Side-chain swaps in an antibody Fv directed at an Erysipelothrix acetyltransferase

The starting design was an antibody Fv whose heavy and light chains both sat against an acidic helix and loop of a GNAT family N-acetyltransferase from Erysipelothrix. All structures and outcomes described here were computed predictions, not laboratory measurements.

Target: MKLERVVYPMIRHATLEDLNILLDLDNDIEYSEMENIIKLERVLVYENEDKLIGWLRYNMFWDHIPFLNKLYILKPYRNKGIGLELMNYWETELRAMGHYLAMTSSLAEESAQHFYRKLEYQDAGSFVLPGENLEIIFVKQLGQV

Starting design: VH: QVQLVQSGAEVKKPGSSVKVSCKASGYTLRDYRLHWVRQAPGQGLEWIGYILAKADFEEYNQKFKDKATITADESTNTAYMELSSLRSEDTAVYYCARGPPAFGYWGQGTLVTVSS VL: DIQMTQSPSTLSASVGDRVTITCSASSSVFRLHWYQQKPGKAPKLLIYTASKLASGVPARFSGSGSGTEFTLTISSLQPDDFATYYCHQDSEDSDTFGQGTKVEVK

A model of the two together, with the target as the first chain:
Amino acid sequence: MKLERVVYPMIRHATLEDLNILLDLDNDIEYSEMENIIKLERVLVYENEDKLIGWLRYNMFWDHIPFLNKLYILKPYRNKGIGLELMNYWETELRAMGHYLAMTSSLAEESAQHFYRKLEYQDAGSFVLPGENLEIIFVKQLGQV
Amino acid sequence: QVQLVQSGAEVKKPGSSVKVSCKASGYTLRDYRLHWVRQAPGQGLEWIGYILAKADFEEYNQKFKDKATITADESTNTAYMELSSLRSEDTAVYYCARGPPAFGYWGQGTLVTVSS
Amino acid sequence: DIQMTQSPSTLSASVGDRVTITCSASSSVFRLHWYQQKPGKAPKLLIYTASKLASGVPARFSGSGSGTEFTLTISSLQPDDFATYYCHQDSEDSDTFGQGTKVEVK
Repeated sequence: MKLERVVYPMIRHATLEDLNILLDLDNDIEYSEMENIIKLERVLVYENEDKLIGWLRYNMFWDHIPFLNKLYILKPYRNKGIGLELMNYWETELRAMGHYLAMTSSLAEESAQHFYRKLEYQDAGSFVLPGENLEIIFVKQLGQV
Repeated sequence: QVQLVQSGAEVKKPGSSVKVSCKASGYTLRDYRLHWVRQAPGQGLEWIGYILAKADFEEYNQKFKDKATITADESTNTAYMELSSLRSEDTAVYYCARGPPAFGYWGQGTLVTVSS
Repeated sequence: DIQMTQSPSTLSASVGDRVTITCSASSSVFRLHWYQQKPGKAPKLLIYTASKLASGVPARFSGSGSGTEFTLTISSLQPDDFATYYCHQDSEDSDTFGQGTKVEVK
């Protein structure tokens, strides 16, 4: 009966017990910052029967707009809809917190841009950091008041 | 105190196999990736792969995908690396290693010598 | 894979010298690490994430850099510092090391 209301039993917020394994696996964040965003409840973990599968972390653009910084699914679990489940859970929580916008970015050469476009994220600009390729900024309107 | 203790040196003939162990103490092996790194005589360091028992997953450097098999026995807190179809160029010191941070913990190394 | 190139391959120096070793990456790297290795011994972590000193490492060692260019500096070389140094990048898909820089007595 409630098949249309998805319950995500495999998704939870990270705790400090996850800190060391996440620092081991995630090479795109400062060690102290991972601890900070876990404490702020800005890290989601996908776990099935104590088996780690993936994680999502975000922070706040301009101190108030959720900005997805990492969505990572371990190789054996890719292409099974797990990334979509994490994004749906995240966006649902953002709506419940009163957020009307979500942001992310992707390198122009990465296939991740197609994933975000399918999730109705739209181009909102781009930037280039020194020595790096073009980064596309994406924005999604989560809903109307 | 985190410690990684490896099995002793091995001398092998070409075409045979060898299994090197890495016993972890001071932590639970399944909770961290356990990496293997080799160093041929007079050469630099070369990453072979890792096991992450918590994710039921191993990953290998493409160069070693058909050479190395990494396993773990959680009941003895020990990781293993098996090298198959040994050739003389497989002669090296083999290390296990763990982080975080980086590879902050290393085994003492296991010399595998492959000679006729 | 991200290729790591160290320079120089060999460096002759005297006690008290300032020693600088560089590591270049083929594409941008966030976590870059430095190790010291003495003959017959396992590598020892010196610097992690470009600039952070590992536990027990003397303050004369420092690291800097970001993106594709990184530097290990020994401000005043000591007798214990004659060794081979390696840079290392870690990623979710692979780890790669530089080819090494041997620091030897002049």

Numbering is sequential along each chain. Antibody residues are marked heavy or light, and all others belong to the target. At the center, heavy Arg33 paired with Asp24, while light Arg31 hydrogen-bonded to the nearby target backbone. The second heavy-chain loop lay across Ile21, Lys51, Leu52 and Lys75 to Tyr77, and the third met Asn20 and Tyr31. Each step modified the best design so far, called the incumbent, and its swaps were discarded unless described as kept.

Step 1 made heavy R30N and light T49Y/D93W. Heavy Arg30 had held Asp50 by a salt bridge and a hydrogen bond to its backbone; light Thr49 had grazed Glu30 and Tyr31, and light Asp93 had grazed Lys75. Against the incumbent, the variant was predicted to bind far more weakly. It could not be placed reliably on the target, leaving both the lost salt bridge and the added bulk as possible causes.

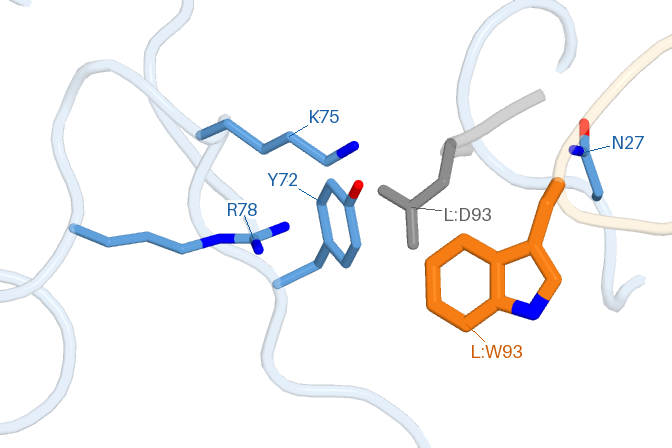
Light D93W is shown with the old side chain in gray, the new in orange, and target Asn27, Tyr72, Lys75 and Arg78 in blue. Here and below, any dashes link polar atoms that lie close in one sampled model; only those that persist from model to model count as bonds in the text.

Step 2 made light D93E alone, lengthening the acid that had grazed Lys75. Calculations indicated that the swap was roughly neutral toward complex formation. The glutamate found no lasting partner, so its extra reach apparently went unused.

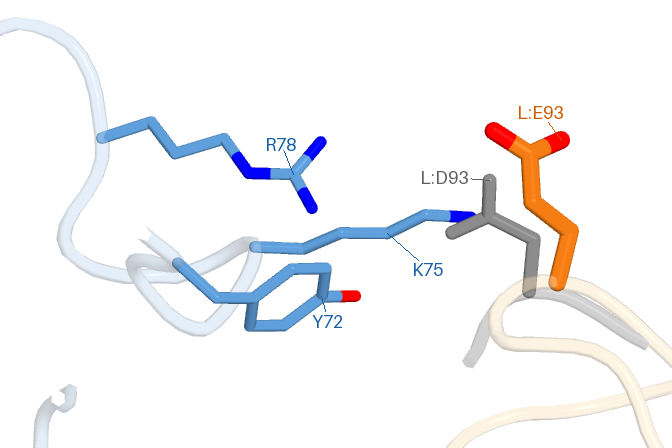
Light D93E is shown with target Tyr72, Lys75 and Arg78.

Step 3 combined heavy D56Y with light K52H/S91Y. Heavy Asp56 and light Lys52 had formed salt bridges with Lys51 and Glu30, respectively, and light Ser91 had brushed Asn27. The predicted effect on binding was about neutral. Heavy Tyr56 still lay against Lys51, but both bridges disappeared, as did one between light Glu92 and Lys70. These charge pairs may have been worth little, or the tyrosines may have compensated.

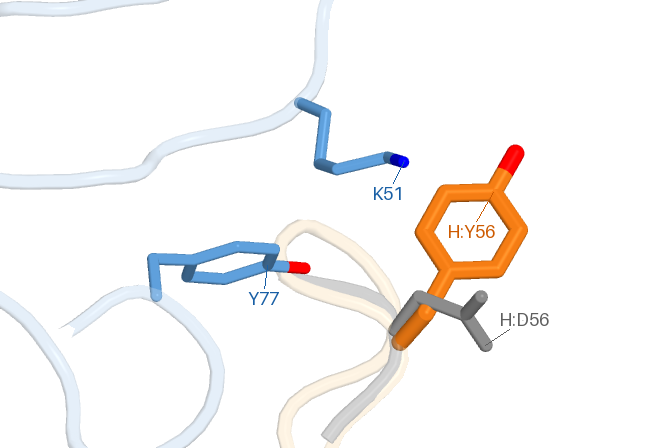
Heavy D56Y is shown with target Lys51 and Tyr77.

Step 4 made light R31K/S91G. The arginine had hydrogen-bonded to the backbone of Leu23, Asp26 and Ile29, while the serine had only brushed Asn27. The pair boosted predicted binding and was kept. Light Lys31 retained the bonds to Leu23 and Asp26, and the backbone of light Gly91 gained one to Asn27. Glycine may have let the loop settle closer, although neither swap was tested alone.

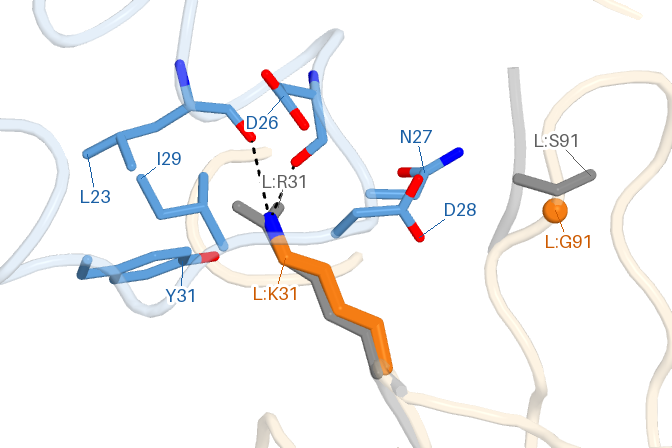
Light R31K/S91G is shown with target Leu23, Asp26, Asn27 and Ile29.

Step 5 paired heavy E59Q with light Y48G, replacing a glutamate bridged to Lys75 and a framework tyrosine resting on Tyr31. The variant was modelled as binding less strongly than the incumbent. The glutamine hardly reached Lys75, the glycine made no stable contact, and heavy Pro101 and heavy Ala102 also lost their hold on Tyr31. Either the missing charge or the loosened cradle around that ring could have been responsible.

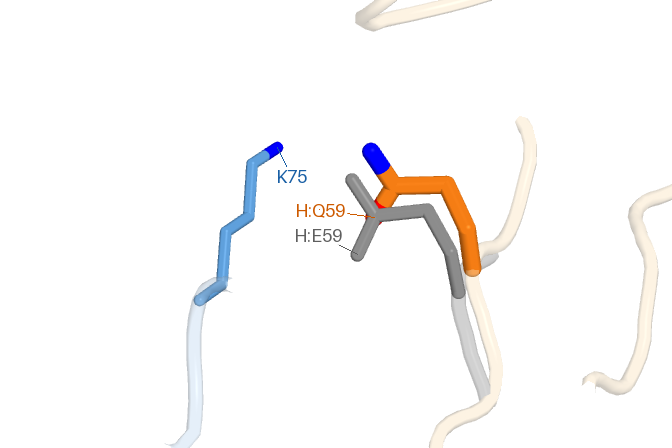
Heavy E59Q is shown with target Lys75.

Step 6 made heavy D56W/F57L, where the aspartate had leaned on Lys51 and the phenylalanine on Lys75 and Pro76. Variant and incumbent were predicted to bind about equally. The tryptophan still met Lys51 and the leucine still met Pro76, suggesting that this patch accepted varied shapes.

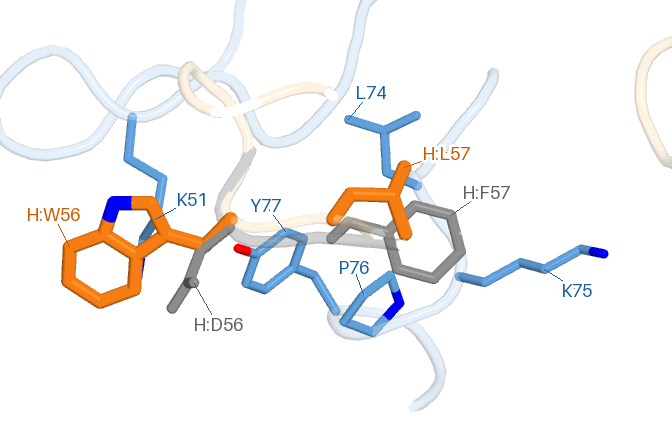
Heavy D56W/F57L is shown with target Lys51 and Leu74 to Tyr77.

Step 7 made heavy A102G, removing the methyl from a residue whose backbone had hydrogen-bonded to Tyr31. Calculations indicated that the swap favored complex formation, and it was kept. The glycine only skimmed Tyr31, and heavy Pro100 lost contact with Asn20. The contacts did not explain the gain; greater freedom in the loop backbone was one possibility.

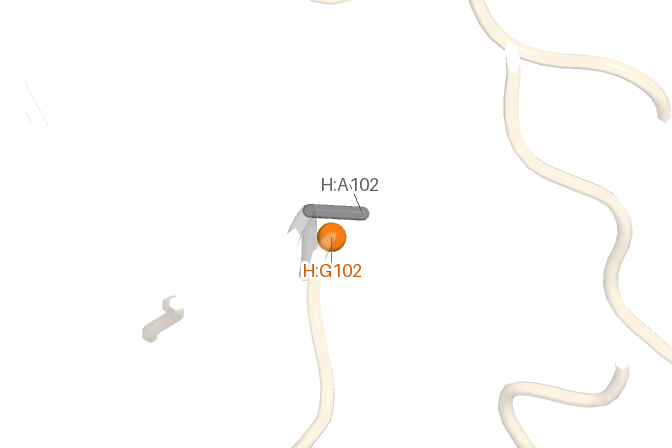
Heavy A102G is shown, with no target residue near enough to draw.

Step 8 combined heavy D31T/F57V with light D93E. Heavy Asp31 had grazed Ile21, heavy Phe57 had covered Lys75 and Pro76, and light Asp93 by now bridged to Lys75. The computed effect on binding was positive, and all three swaps were kept. Light Glu93 hydrogen-bonded to Tyr72 and paired with Arg78, heavy Val57 stayed on Pro76, and heavy Thr31 remained marginal. Heavy Lys54 also gained bonds to Glu47 and Asp50. Since light D93E had been neutral in step 2, any benefit from its longer reach probably depended on other changes.

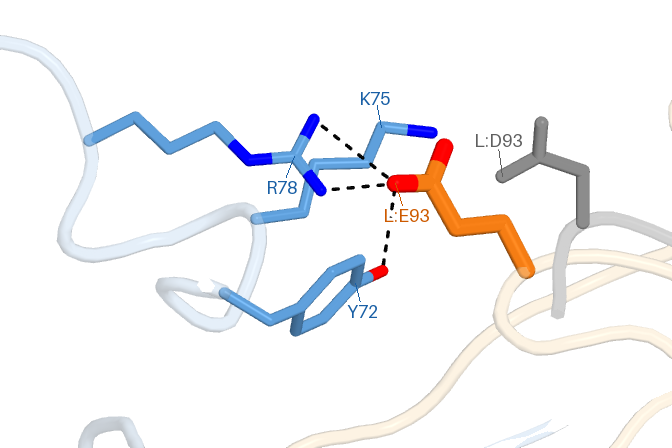
Light D93E is shown beside target Tyr72, Lys75 and Arg78.

Step 9 made heavy Y32R and light E93T. The tyrosine had packed against and hydrogen-bonded to Asn20, and the glutamate had held Tyr72 and Arg78. Together the swaps reduced predicted binding. The arginine touched Asn20 without the hydrogen bond, and the short, neutral threonine had no steady partner. Lost polar bonds at either site plausibly accounted for the decline.

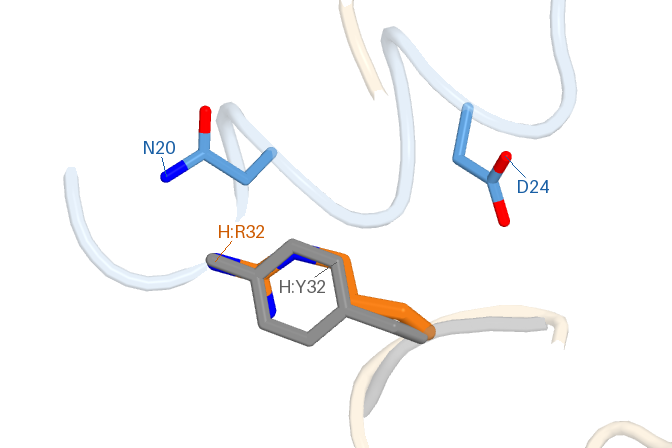
Heavy Y32R is shown with target Asn20 and Asp24.

Step 10 made heavy R30K/P101A, changing the arginine on Asp50 and a proline lying against Tyr31. The variant was expected to bind less strongly than the incumbent. Lysine preserved the salt bridge but not the bond to the Asp50 backbone, a double role better suited to arginine's branched tip. The alanine and light Tyr48 both fell away from Tyr31, offering a second likely cause.

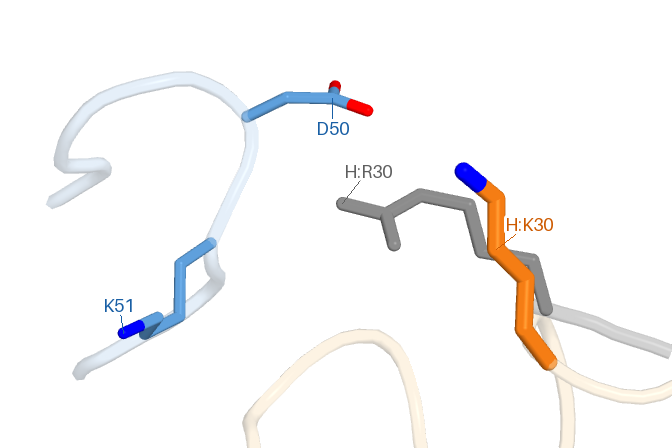
Heavy R30K is shown with target Asp50 and Lys51.

Step 11 made heavy R33M/A55Y. The arginine had gripped Asp24 through a salt bridge and hydrogen bonds while touching Leu25; the alanine had nestled against Leu52, its backbone bonded to Tyr77. Relative to the incumbent, predicted binding was far weaker. No dependable arrangement of the complex emerged. Methionine could not pair with Asp24 and tyrosine may have been too large, but the two effects were not separated.

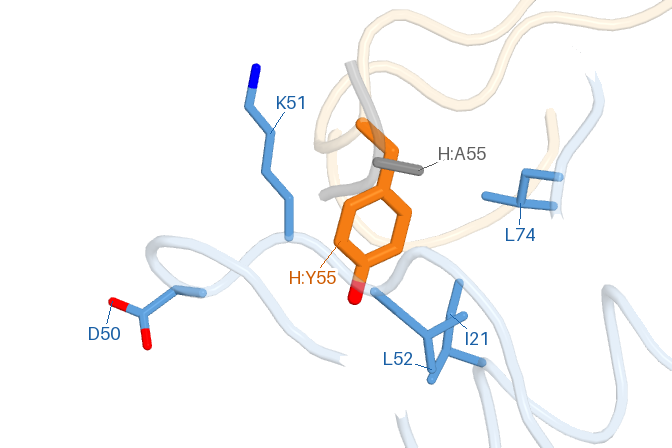
Heavy A55Y is shown with target Ile21, Lys51, Leu52 and Leu74.

Step 12 made light K52R at the lysine paired with Glu30. Calculations indicated little effect on complex formation. Arginine formed the same salt bridge, so either cation appeared adequate.

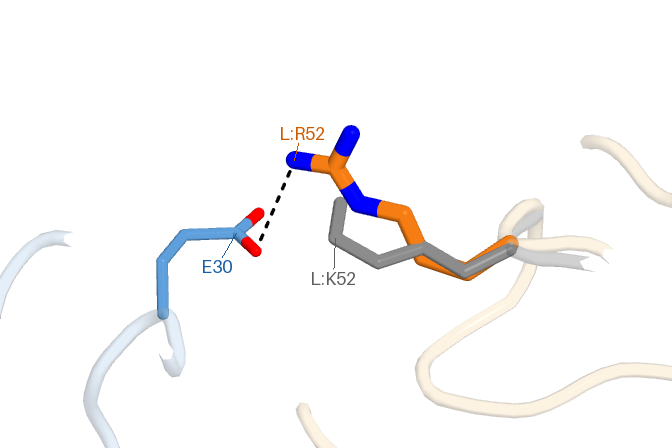
Light K52R is shown with target Glu30.

Step 13 made light D90N/D95S. The first aspartate had barely reached Asn27, and the second had no regular target contact. The predicted effect on binding was positive, and both swaps were kept. The backbone of light Asn90 bonded to Asn27, light Ser95 stayed out of contact, and light Lys31 traded its bond to Leu23 for one to Ile29. Shedding negative charge may have eased the approach to the loop carrying Asp26 and Asp28.

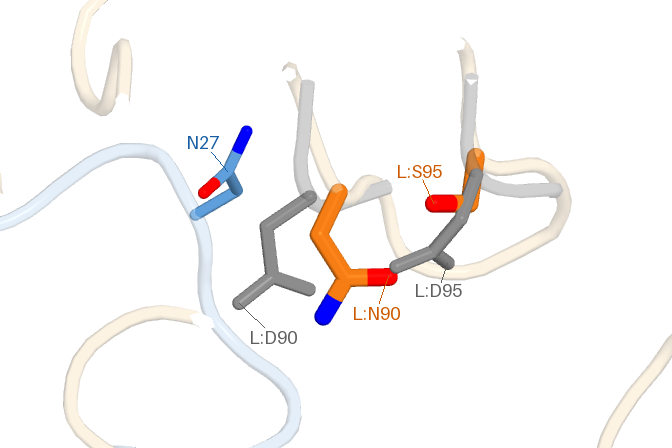
Light D90N/D95S is shown with target Asn27.

Step 14 paired heavy E59K with light F30R. The glutamate had bridged to Lys75, and the phenylalanine had spread across Asp28, Ile29 and Glu30. The swaps sharply reduced modelled binding. Heavy Lys59 faced the like charge of Lys75, while light Arg30 paired with Asp28 but left Ile29 and Glu30 uncovered. Repulsion and lost packing probably outweighed the new salt bridge.

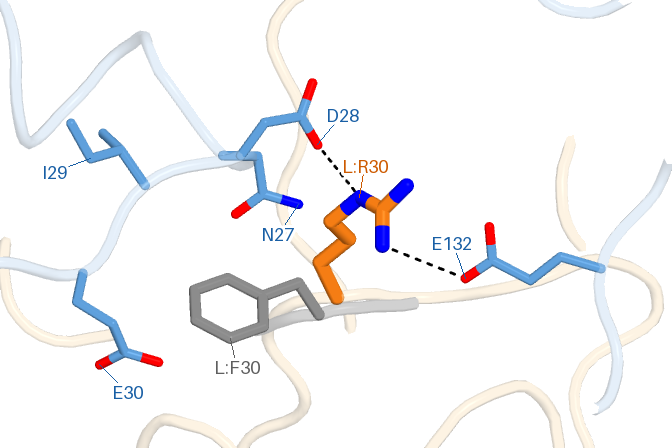
Light F30R is shown with target Asn27 to Glu30 and Glu132.

Step 15 combined heavy R30H/P100W with light K31S. The arginine had held Asp50, the proline had rested on Leu23, Asp24 and Tyr31, and the lysine had bonded to the backbone of Asp26 and Ile29. The variant was predicted to bind much less strongly than the incumbent. Tryptophan retained the proline's partners, but histidine lost Asp50, serine reached only Asn27, and heavy Lys54 lost bonds to Glu47 and Leu52. Shortening the two long cations seemed the likelier cause.

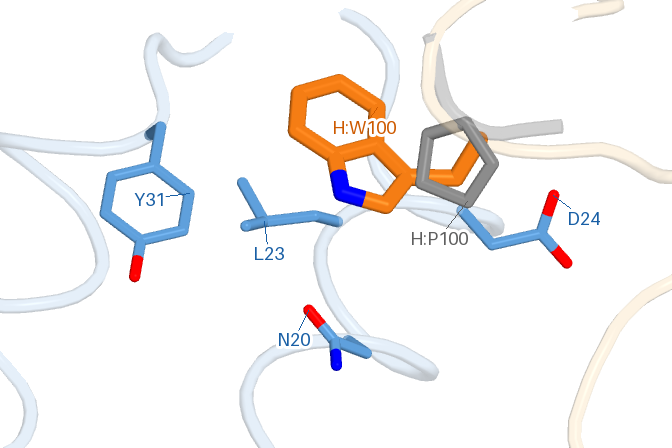
Heavy P100W is shown with target Asn20, Leu23, Asp24 and Tyr31.

Step 16 made heavy P100L alone, at the same proline on Leu23, Asp24 and Tyr31. Predicted binding about matched the incumbent's. Leucine maintained those contacts and added Asn20, suggesting room for a larger nonpolar group but little reward for it.

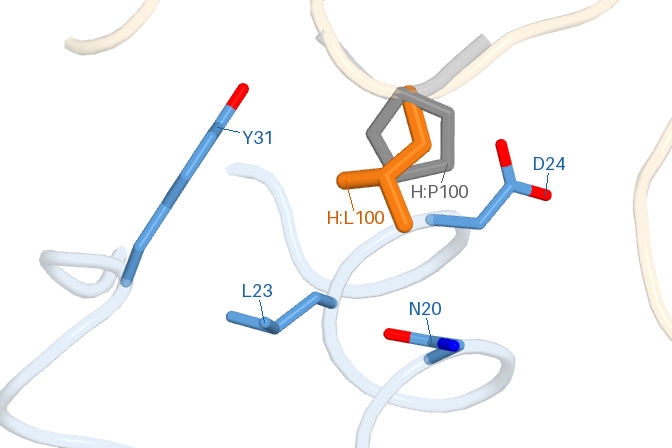
Heavy P100L is shown with target Asn20, Leu23, Asp24 and Tyr31.

Step 17 combined heavy K54L with light S28Y/F30L. The lysine had bridged to Glu47 and Asp50, the serine had hydrogen-bonded to Glu132, and the phenylalanine had covered Asp28 to Glu30. Calculations indicated that the swaps disfavored complex formation. Heavy Leu54 preserved a backbone bond to Leu52 but neither salt bridge, and heavy Arg30 lost its own bridge to Asp50. Light Tyr28 merely leaned on Glu132, whereas light Leu30 retained the earlier packing. The missing polar bonds were therefore the more plausible explanation.

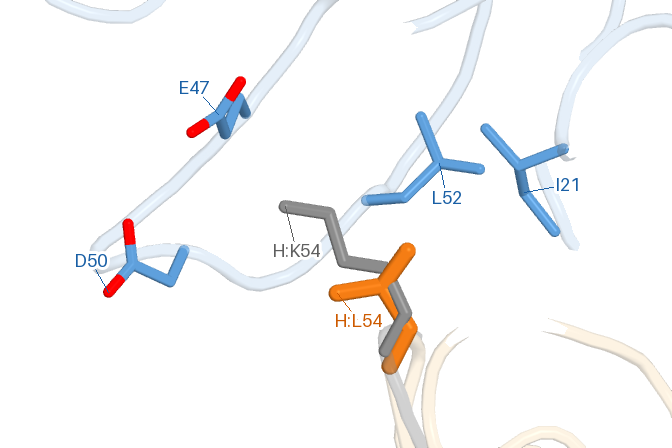
Heavy K54L is shown with target Ile21, Glu47, Asp50 and Leu52.

The best design overall was the incumbent from step 13, carrying heavy D31T/F57V/A102G and light R31K/D90N/S91G/D93E/D95S. It was predicted to bind far better than the starting design, with a confidently modelled interface.

Final design: VH: QVQLVQSGAEVKKPGSSVKVSCKASGYTLRTYRLHWVRQAPGQGLEWIGYILAKADVEEYNQKFKDKATITADESTNTAYMELSSLRSEDTAVYYCARGPPGFGYWGQGTLVTVSS VL: DIQMTQSPSTLSASVGDRVTITCSASSSVFKLHWYQQKPGKAPKLLIYTASKLASGVPARFSGSGSGTEFTLTISSLQPDDFATYYCHQNGEESSTFGQGTKVEVK

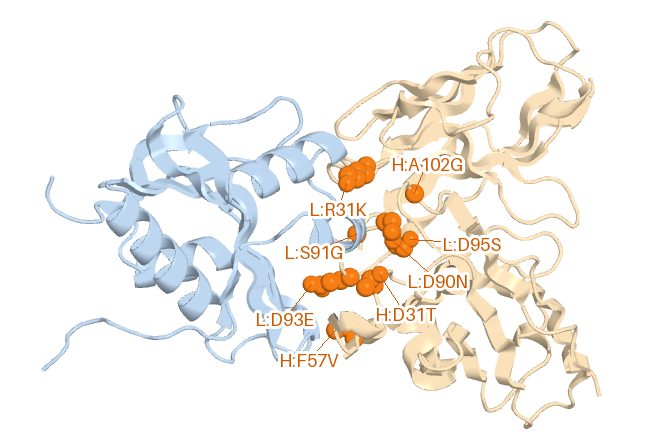
The whole final complex is shown with the target in pale blue, the antibody in pale orange and the changed side chains as orange spheres.

Overall, the predictions favored long cations facing the target's acids and backbone: heavy Arg30 on Asp50, heavy Arg33 on Asp24, heavy Lys54 between Glu47 and Asp50, and light Lys31 on the Asp26 to Ile29 loop. The basic patch suited acids, with heavy Glu59 on Lys75 and light Glu93 on Arg78. Rings supplied packing, with light Phe30 over Asp28 to Glu30, heavy Tyr32 on Asn20 and heavy Pro101 on Tyr31. The better-scoring designs also had glycine at heavy 102 and light 91, and neutral residues at light 90 and 95, while heavy 56, 57 and 100 and light 52 tolerated some variety. The predictions disfavored shortening or neutralizing the anchoring cations, placing positive charge beside Lys75, stripping the packing around Tyr31 and, possibly, adding bulk at heavy 55. Apart from heavy A102G, the gains and losses came from combined swaps, so assigning them to single positions remained an inference.